Nanobody variants against bacterial tRNA-specific adenosine deaminase

Target, bacterial tRNA-specific adenosine deaminase: MNPRAAGGLGSNPGTPGARDAGPGPTDDARMEERPDADEHWMREALAEARRAASFGEVPIGAVVVHQGRVVARAHNWRETWRDPTAHAELIALQEASRRLGGWRLAECHLYVTLEPCPMCAGAAMLARVARIVFGAADPKGGALISRMNVLTPGLWNHQPIITGGILGEECGMILKEFFRSLRQARP

Starting nanobody (both chains numbered sequentially): QVQLVESGGGLVQAGGSLRLSCAASGRTFKDYAMGWFRQAPGKEREFVAVVSASGENTDYAHSVKGRFTISRDNAKNTVYLQMNSLKPEDTAVYYCAVIVGSSSRGGASYWGQGTQVTVSS

In silico complex, binder last:
Amino acid sequence: MNPRAAGGLGSNPGTPGARDAGPGPTDDARMEERPDADEHWMREALAEARRAASFGEVPIGAVVVHQGRVVARAHNWRETWRDPTAHAELIALQEASRRLGGWRLAECHLYVTLEPCPMCAGAAMLARVARIVFGAADPKGGALISRMNVLTPGLWNHQPIITGGILGEECGMILKEFFRSLRQARP
Amino acid sequence: QVQLVESGGGLVQAGGSLRLSCAASGRTFKDYAMGWFRQAPGKEREFVAVVSASGENTDYAHSVKGRFTISRDNAKNTVYLQMNSLKPEDTAVYYCAVIVGSSSRGGASYWGQGTQVTVSS
């Protein structure tokens, strides 16, 4: 028998609690249903982007959230791995599939600091993610709102909810700073 | 311009160890992430390990994880690759490289000349 938890929000199962800051997911399922929950998860993706920058990689980061927890996190590895497909989103989706034990990532939300390219938008749709949330728009390669929309409603047998602009200014600034430093400090 | 010189390669029996060094000269070494790559005869050059500019972050190819350790000494402008539990499939020319991000330009175009590692069974 589980007594009703105090909280003033009307739902007890999955109620927020304190959690360690490790690489695992956060335990606050209610955070996913509010605008500040989206900012919380995007800050996790930004941390991955900063890790990418420490390796000299373009600072793009992603996390996959399931039931209020980060189940996968990744960043761009294109230069280091010499792999044109080593994008933050694709790596995170692959890891989430491994950790959840299946290719269907239903009820998963993908957070990425930069608008997905056509490959990653397609990968998220094929994985059946419920939401794609991105930070900065990508005028040069973005495939949801900028260069094209590869996930136009009605086009496929699955339609993620798409949200852009979450911490968009901060996500864009980390990229601007990276490319500025690259132009000034070339070996 | 940065110049990179690898050393420490040689012939070693399987199960043995080697430590590779990469000495950098020229521009400020400590500002860049550094990596090790390898190329076996008839194969493409492949990623082995990378270390961030500060030395705080590292990552490895799956095939070497747990056996190889990358490190750097910024005071000596040197990157190391400690290779333990060597296997014949680790036989390759090992290259040190500067990792430079690019959206439209070449990445790590600054390579050393390489050092041969041969692991005998």
């Amino acid at each position: 028998m589980n007594p009703r938890a105090a909280g003033g929000l009307g739902s007890n199962p999955g109620t927020p609690g304190a959690r360690d800051a490790g690489p695992g997911p956060t335990d606050d399922a209610r955070m996913e249903e509010r605008p500040d929950a989206d900012e919380h998860w995007m800050r996790e993706a930004l941390a991955e982007a900063r890790r990418a920058a420490s390796f000299g990689e373009v600072p793009i980061g992603a996390v996959v959230v399931h039931q209020g927890r980060v189940v996968a996190r990744a960043h761009n590895w294109r230069e280091t791995w010499r792999d044109p497909t080593a994008h933050a989103e694709l790596i995170a989706l692959q890891e989430a599939s491994r950790r959840l034990g299946g290719w269907r990532l239903a009820e998963c939300h993908l957070y990425v600091t930069l608008e997905p390219c056509p490959m990653c938008a397609g990968a998220a749709m094929l994985a059946r993610v419920a939401r794609i949330v991105f930070g900065a728009a990508d005028p040069k390669g973005g495939a949801l709102i900028s260069r094209m929309n590869v996930l136009t409603p009605g086009l496929w047998n699955h339609q993620p909810i798409i949200t852009g602009g979450i911490l968009g200014e901060e996500c864009g600034m980390i990229l601007k700073e990276f490319f500025r430093s690259l132009r000034q400090a070339r070996p | 311009q940065v110049q990179l010189v690898e050393s420490g390669g040689g012939l070693v029996q399987a199960g043995g160890s080697l430590r590779l060094s990469c000495a950098a000269s020229g521009r400020t070494f400590k500002d860049y992430a550094m990596g090790w790559f390898r190329q076996a005869p008839g194969k493409e050059r492949e990623f082995v390990a990378v270390v961030s500019a500060s030395g705080e972050n590292t990552d490895y190819a799956h095939s070497v994880k747990g056996r190889f350790t990358i490190s750097r000494d910024n005071a000596k402008n040197t990157v190391y690759l400690q290779m333990n539990s060597l296997k014949p499939e680790d036989t390759a020319v090992y290259y040190c490289a500067v990792i430079v991000g690019s959206s439209s330009r070449g990445g790590a175009s600054y390579w050393g000349q390489g050092t041969q590692v041969t692991v005998s069974s």

All structures and effects on binding described here are computed predictions, not measurements.

The F29->L + A53->D + N57->L + G101->A variant's predicted affinity for the target increases. In CDR3, A101 keeps the backbone hydrogen bond to target G56, and its added methyl packs against target E79 and F178. In CDR2, D53 gains a backbone hydrogen bond to target S54, while L57 gives up hydrogen bonds to target R51 and S54 but stays on target F55. Position 29 makes no steady contact either way. The new packing plausibly helps, though no mutation is isolated. This variant becomes the template.

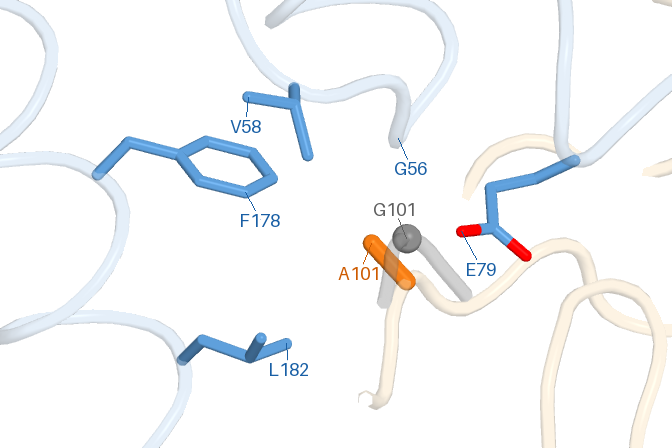
G101->A near target G56, E79 and F178, with the earlier binder laid onto the new pose (old side chain gray, new orange, target blue). The close-ups each come from a single predicted structure, whose polar contacts are dashed; a bond that most other predictions lack is treated as absent in the text.

When Y32->I + A33->Y is applied, binding is expected to weaken. These CDR1 residues originally hold two separate patches: Y32 hydrogen-bonds to the backbone of target A185 and packs on P187, and A33 rests on target F55. The nanobody now docks differently, with I32 on target G56 and E79 and Y33 reaching target G56, F178 and L182. A tyrosine may be too large for alanine's place. The template stays.

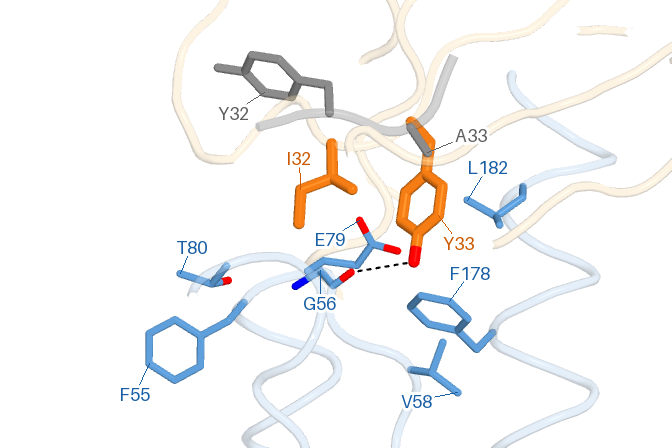
Y32->I + A33->Y near target F55, G56, E79 and F178, with the earlier binder laid onto the new pose.

The R27->S + S52->N + D53->P + D59->Q variant is judged detrimental to predicted binding. CDR1 residue 27 loses its hydrogen bond to the backbone of target R186 and most of its contact with P187. Proline, which has no amide hydrogen, drops the backbone bond to target S54. N52 packs much as serine does, and Q59 adds a hydrogen bond to target R51 while staying on W77. The losses apparently outweigh that gain.

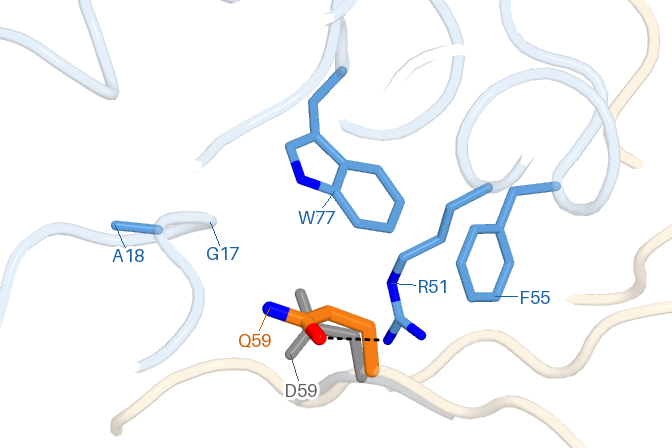
D59->Q with target R51, F55 and W77.

The L57->F + I99->N + S102->T + G107->V variant's modelled affinity falls sharply. No reliable complex emerges, so there are no new contacts to compare. In the template, L57 lies on target F55, while the three CDR3 residues make little or no contact. Extra bulk at F55 or an altered loop shape could be responsible.

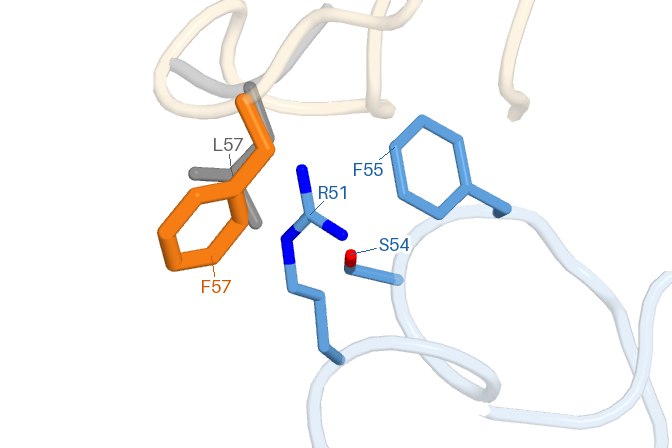
L57->F with target R51, S54 and F55.

With A33->V + L57->Q, the interaction should weaken. Both residues still meet target F55, but the pose shifts. Binder T58 and D59 pick up polar contacts with target R51, and binder S109 with target R82. In exchange, the R27 packing on target P187, the Y32 bond to target A185 and the D53 bond to target S54 disappear. The original contacts seem to be worth more than their replacements.

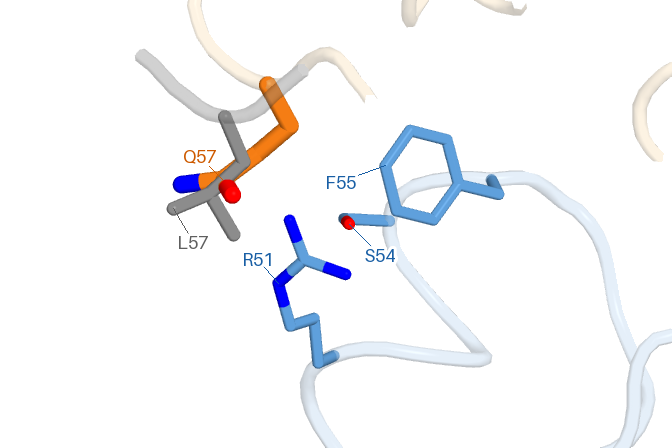
L57->Q with target R51, S54 and F55.

For R27->H + V50->F + I99->S + A101->V, the computed verdict is strongly detrimental. The complex cannot be placed with confidence. The mutations enlarge two small packing residues, V50 on target F55 and W77 and A101 on target E79 and F178, so crowding is a reasonable guess. They also remove the arginine at the target's C-terminus and make position 99 polar.

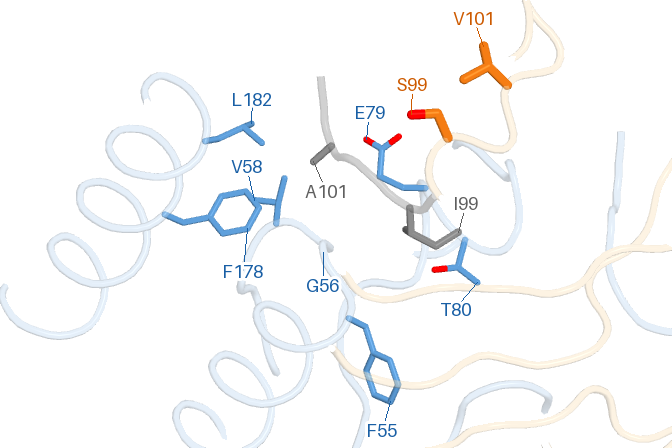
A101->V + I99->S near target F55, G56, E79 and F178, with the variant laid onto the template's pose.

The S52->D + Y110->H variant's predicted affinity drops steeply. It yields no dependable binding mode. In the template, S52 sits against target S54 and F55, and Y110 of CDR3 packs on target P187. A carboxylate may be costly to bury beside a phenyl ring, but the smaller ring at 110 could contribute too.

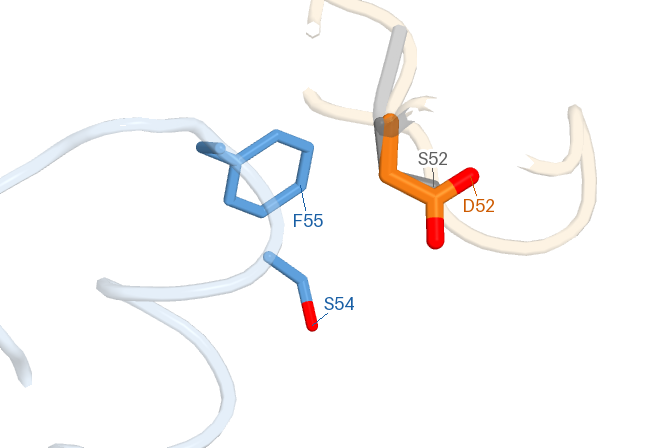
S52->D with target S54 and F55.

When R27->Q + Y110->R is applied, binding should stay about the same. Q27 still packs on target P187 but lacks the hydrogen bond to R186, and R110 no longer holds the target steadily. Neither that bond nor the tyrosine's packing therefore appears essential. The template is kept.

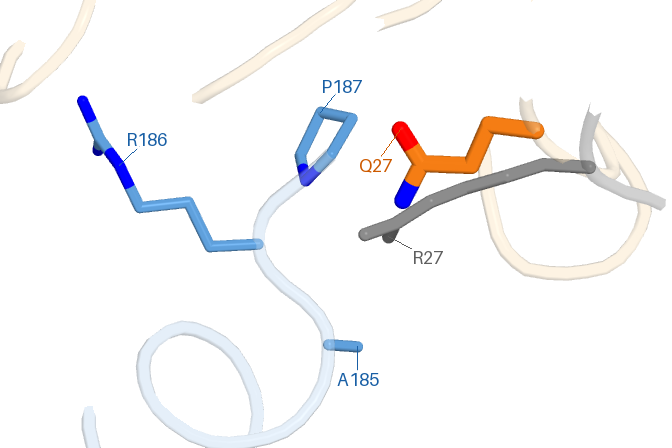
R27->Q with target A185, R186 and P187.

The Y32->S + A33->P + L57->F + T58->K variant rates as highly detrimental in the prediction. No trustworthy pose is found. Serine removes the ring that reaches target A185 and P187, and both A33 and L57, which pack on target F55, are replaced. T58 only grazes target R51, although a lysine there would bring like charges together. The cause cannot be narrowed to one mutation.

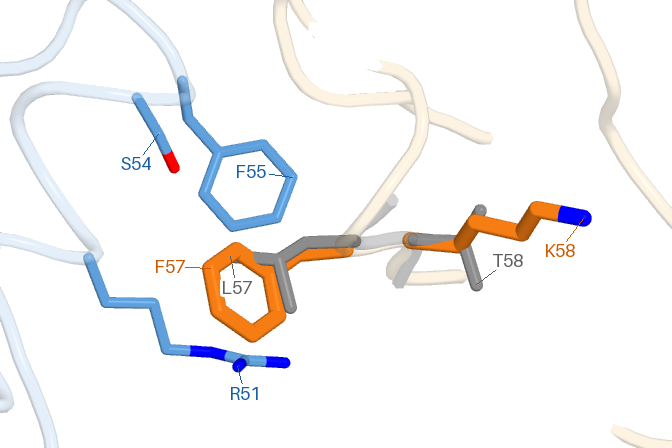
L57->F + T58->K with target R51, S54 and F55.

The V50->L + I99->L variant's expected affinity decreases greatly. Although both swaps are conservative, the docking becomes uncertain. In the template, V50 packs on target F55 and W77, and I99 brushes target F55, G56, E79 and T80. Both are beta-branched and leucine is not, which suggests that shape matters at one or both sites, beyond hydrophobicity.

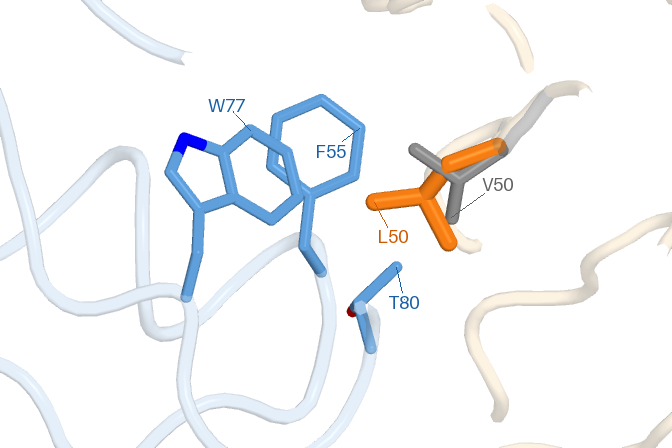
V50->L near target F55, W77 and T80, with the variant laid onto the template's pose.

Applying S52->Q + Y110->W is predicted to loosen binding. Q52 keeps its packing on target S54 and F55 and adds a hydrogen bond to S54, while W110 loses contact with target P187. Binder F37 and S103 gain packing on target R82 and F179, respectively. The contacts do not readily explain the decline, since R110 gives up the same packing without evident cost.

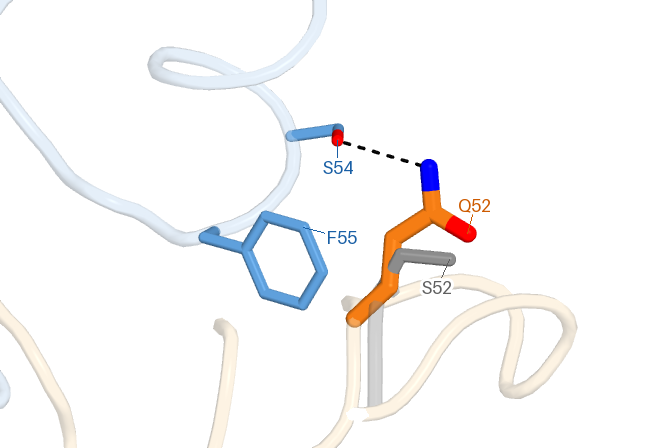
S52->Q with target S54 and F55.

The D53->I + S102->G variant is scored as beneficial to predicted binding. I53 retains the backbone hydrogen bond to target S54 and adds side-chain packing on that residue. G102, like the serine, only skims target E79. The added nonpolar contact is the visible gain, though glycine may also let CDR3 settle differently. This variant is the new template.

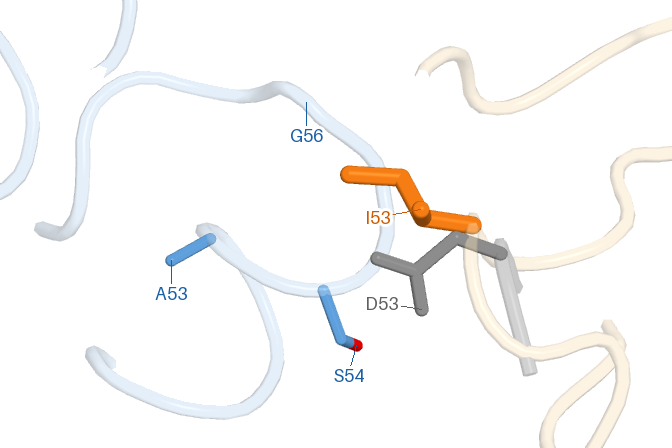
D53->I with target A53, S54 and G56.

The Y32->S + I53->N + G106->W + G107->E variant's computed affinity is much lower. No convincing complex forms. The mutations remove the tyrosine on target A185 and P187 and the isoleucine on target S54. They also replace two CDR3 glycines at the edge of target R82, which may restrict the shapes the loop can adopt.

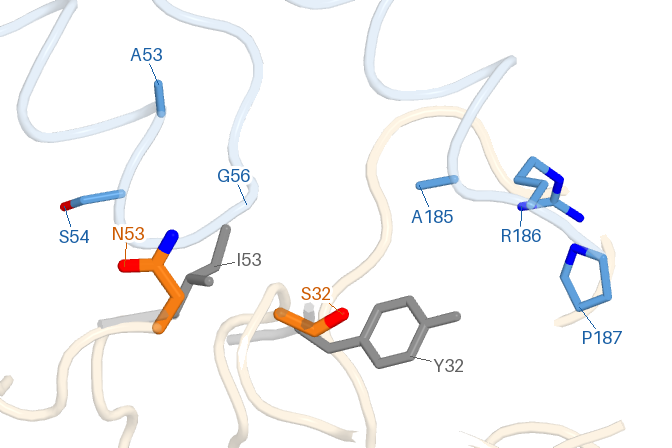
I53->N + Y32->S with target S54, A185, R186 and P187.

When S52->G + I53->L + L57->I + G106->N is applied, binding should weaken severely. L53 still packs on target S54 but loses the backbone hydrogen bond, and G52 makes only faint contact with target S54 and F55. I57 remains on F55, while N106 loses the light touch on target R82. Together these suggest that CDR2 grips the end of the target's helix less closely.

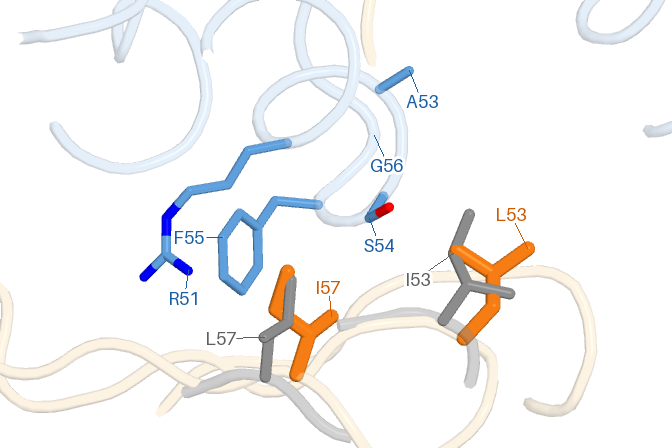
L57->I + I53->L with target R51, S54 and F55.

For Y32->S + I53->L, the predicted effect is heavily detrimental. This time L53 preserves both the backbone bond and the packing on target S54. S32, however, loses every contact the tyrosine makes with target A185 and P187. That makes the missing tyrosine the likelier cause, consistent with the other variants at 32, although a cost from leucine cannot be excluded.

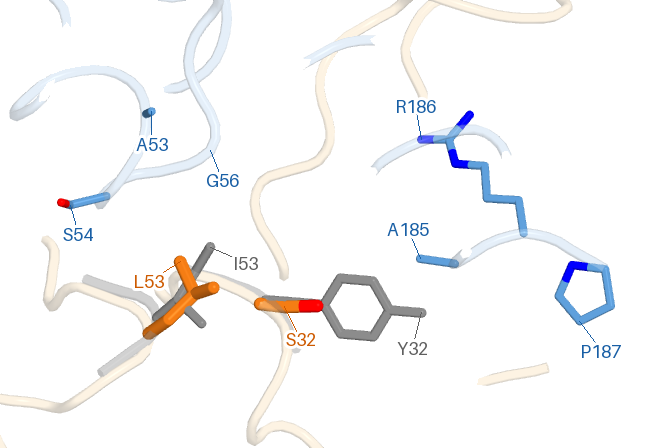
I53->L + Y32->S with target S54, A185, R186 and P187.

The L57->R + A101->S variant's modelled affinity declines markedly. Its pose is too uncertain to interpret. Both mutations put polar groups where nonpolar ones meet a phenylalanine, L57 at target F55 and A101 at target F178. The arginine may also be repelled by nearby target R51.

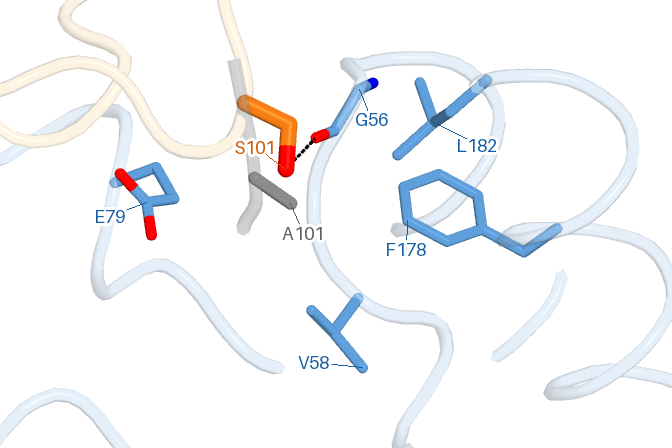
A101->S with target G56, E79 and F178.

With S52->N + A108->H, contact with the target is expected to strengthen. N52 keeps the packing on target S54 and F55 and adds a hydrogen bond to S54, while CDR3 position 108 makes no steady contact before or after. Binder A101 recovers its backbone bond to target G56, and framework F37 replaces W111 on target R82. The new hydrogen bond may help, but N52 and Q52 both appear in poorer variants, so an indirect effect of H108 remains possible. This variant becomes the template.

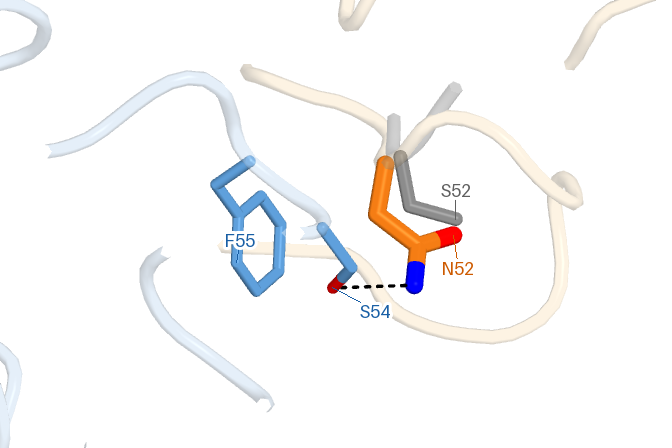
S52->N with target S54 and F55.

This last template is the best design overall, carrying F29->L + S52->N + A53->I + N57->L + G101->A + S102->G + A108->H. It is predicted to bind far better than the starting nanobody, with moderate confidence in the interface.

Final nanobody: QVQLVESGGGLVQAGGSLRLSCAASGRTLKDYAMGWFRQAPGKEREFVAVVNISGELTDYAHSVKGRFTISRDNAKNTVYLQMNSLKPEDTAVYYCAVIVAGSSRGGHSYWGQGTQVTVSS

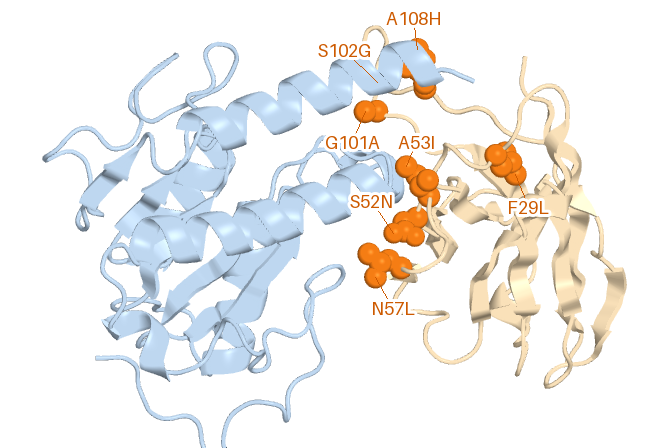
The whole final complex, with the target pale blue, the binder pale orange and side chains that differ from the start as orange spheres.

The predictions favor close, mostly nonpolar packing around target F55: a small A33, a beta-branched V50 and L57. At target S54 they favor I53, with its backbone hydrogen bond, beside a neutral polar residue such as N52. A101 bonds to target G56 and sets a methyl against E79 and F178. Binder F37 and F47 supply aromatic packing across target T80, W81 and R82, and D59 rests on target W77. At the target's C-terminus, A185 to P187, the preference is for Y32, which both packs and hydrogen-bonds, while binder positions 27 and 110 tolerate some change.

The models argue against losing Y32, enlarging 33 or 50, placing a charge at 52 or 57, and replacing I99, A101 or the glycines at 106 and 107. Each of these warnings rests on combined mutations. Extra polar contacts with target R51 do not appear to repay the loss of the contacts at target S54 and the C-terminus.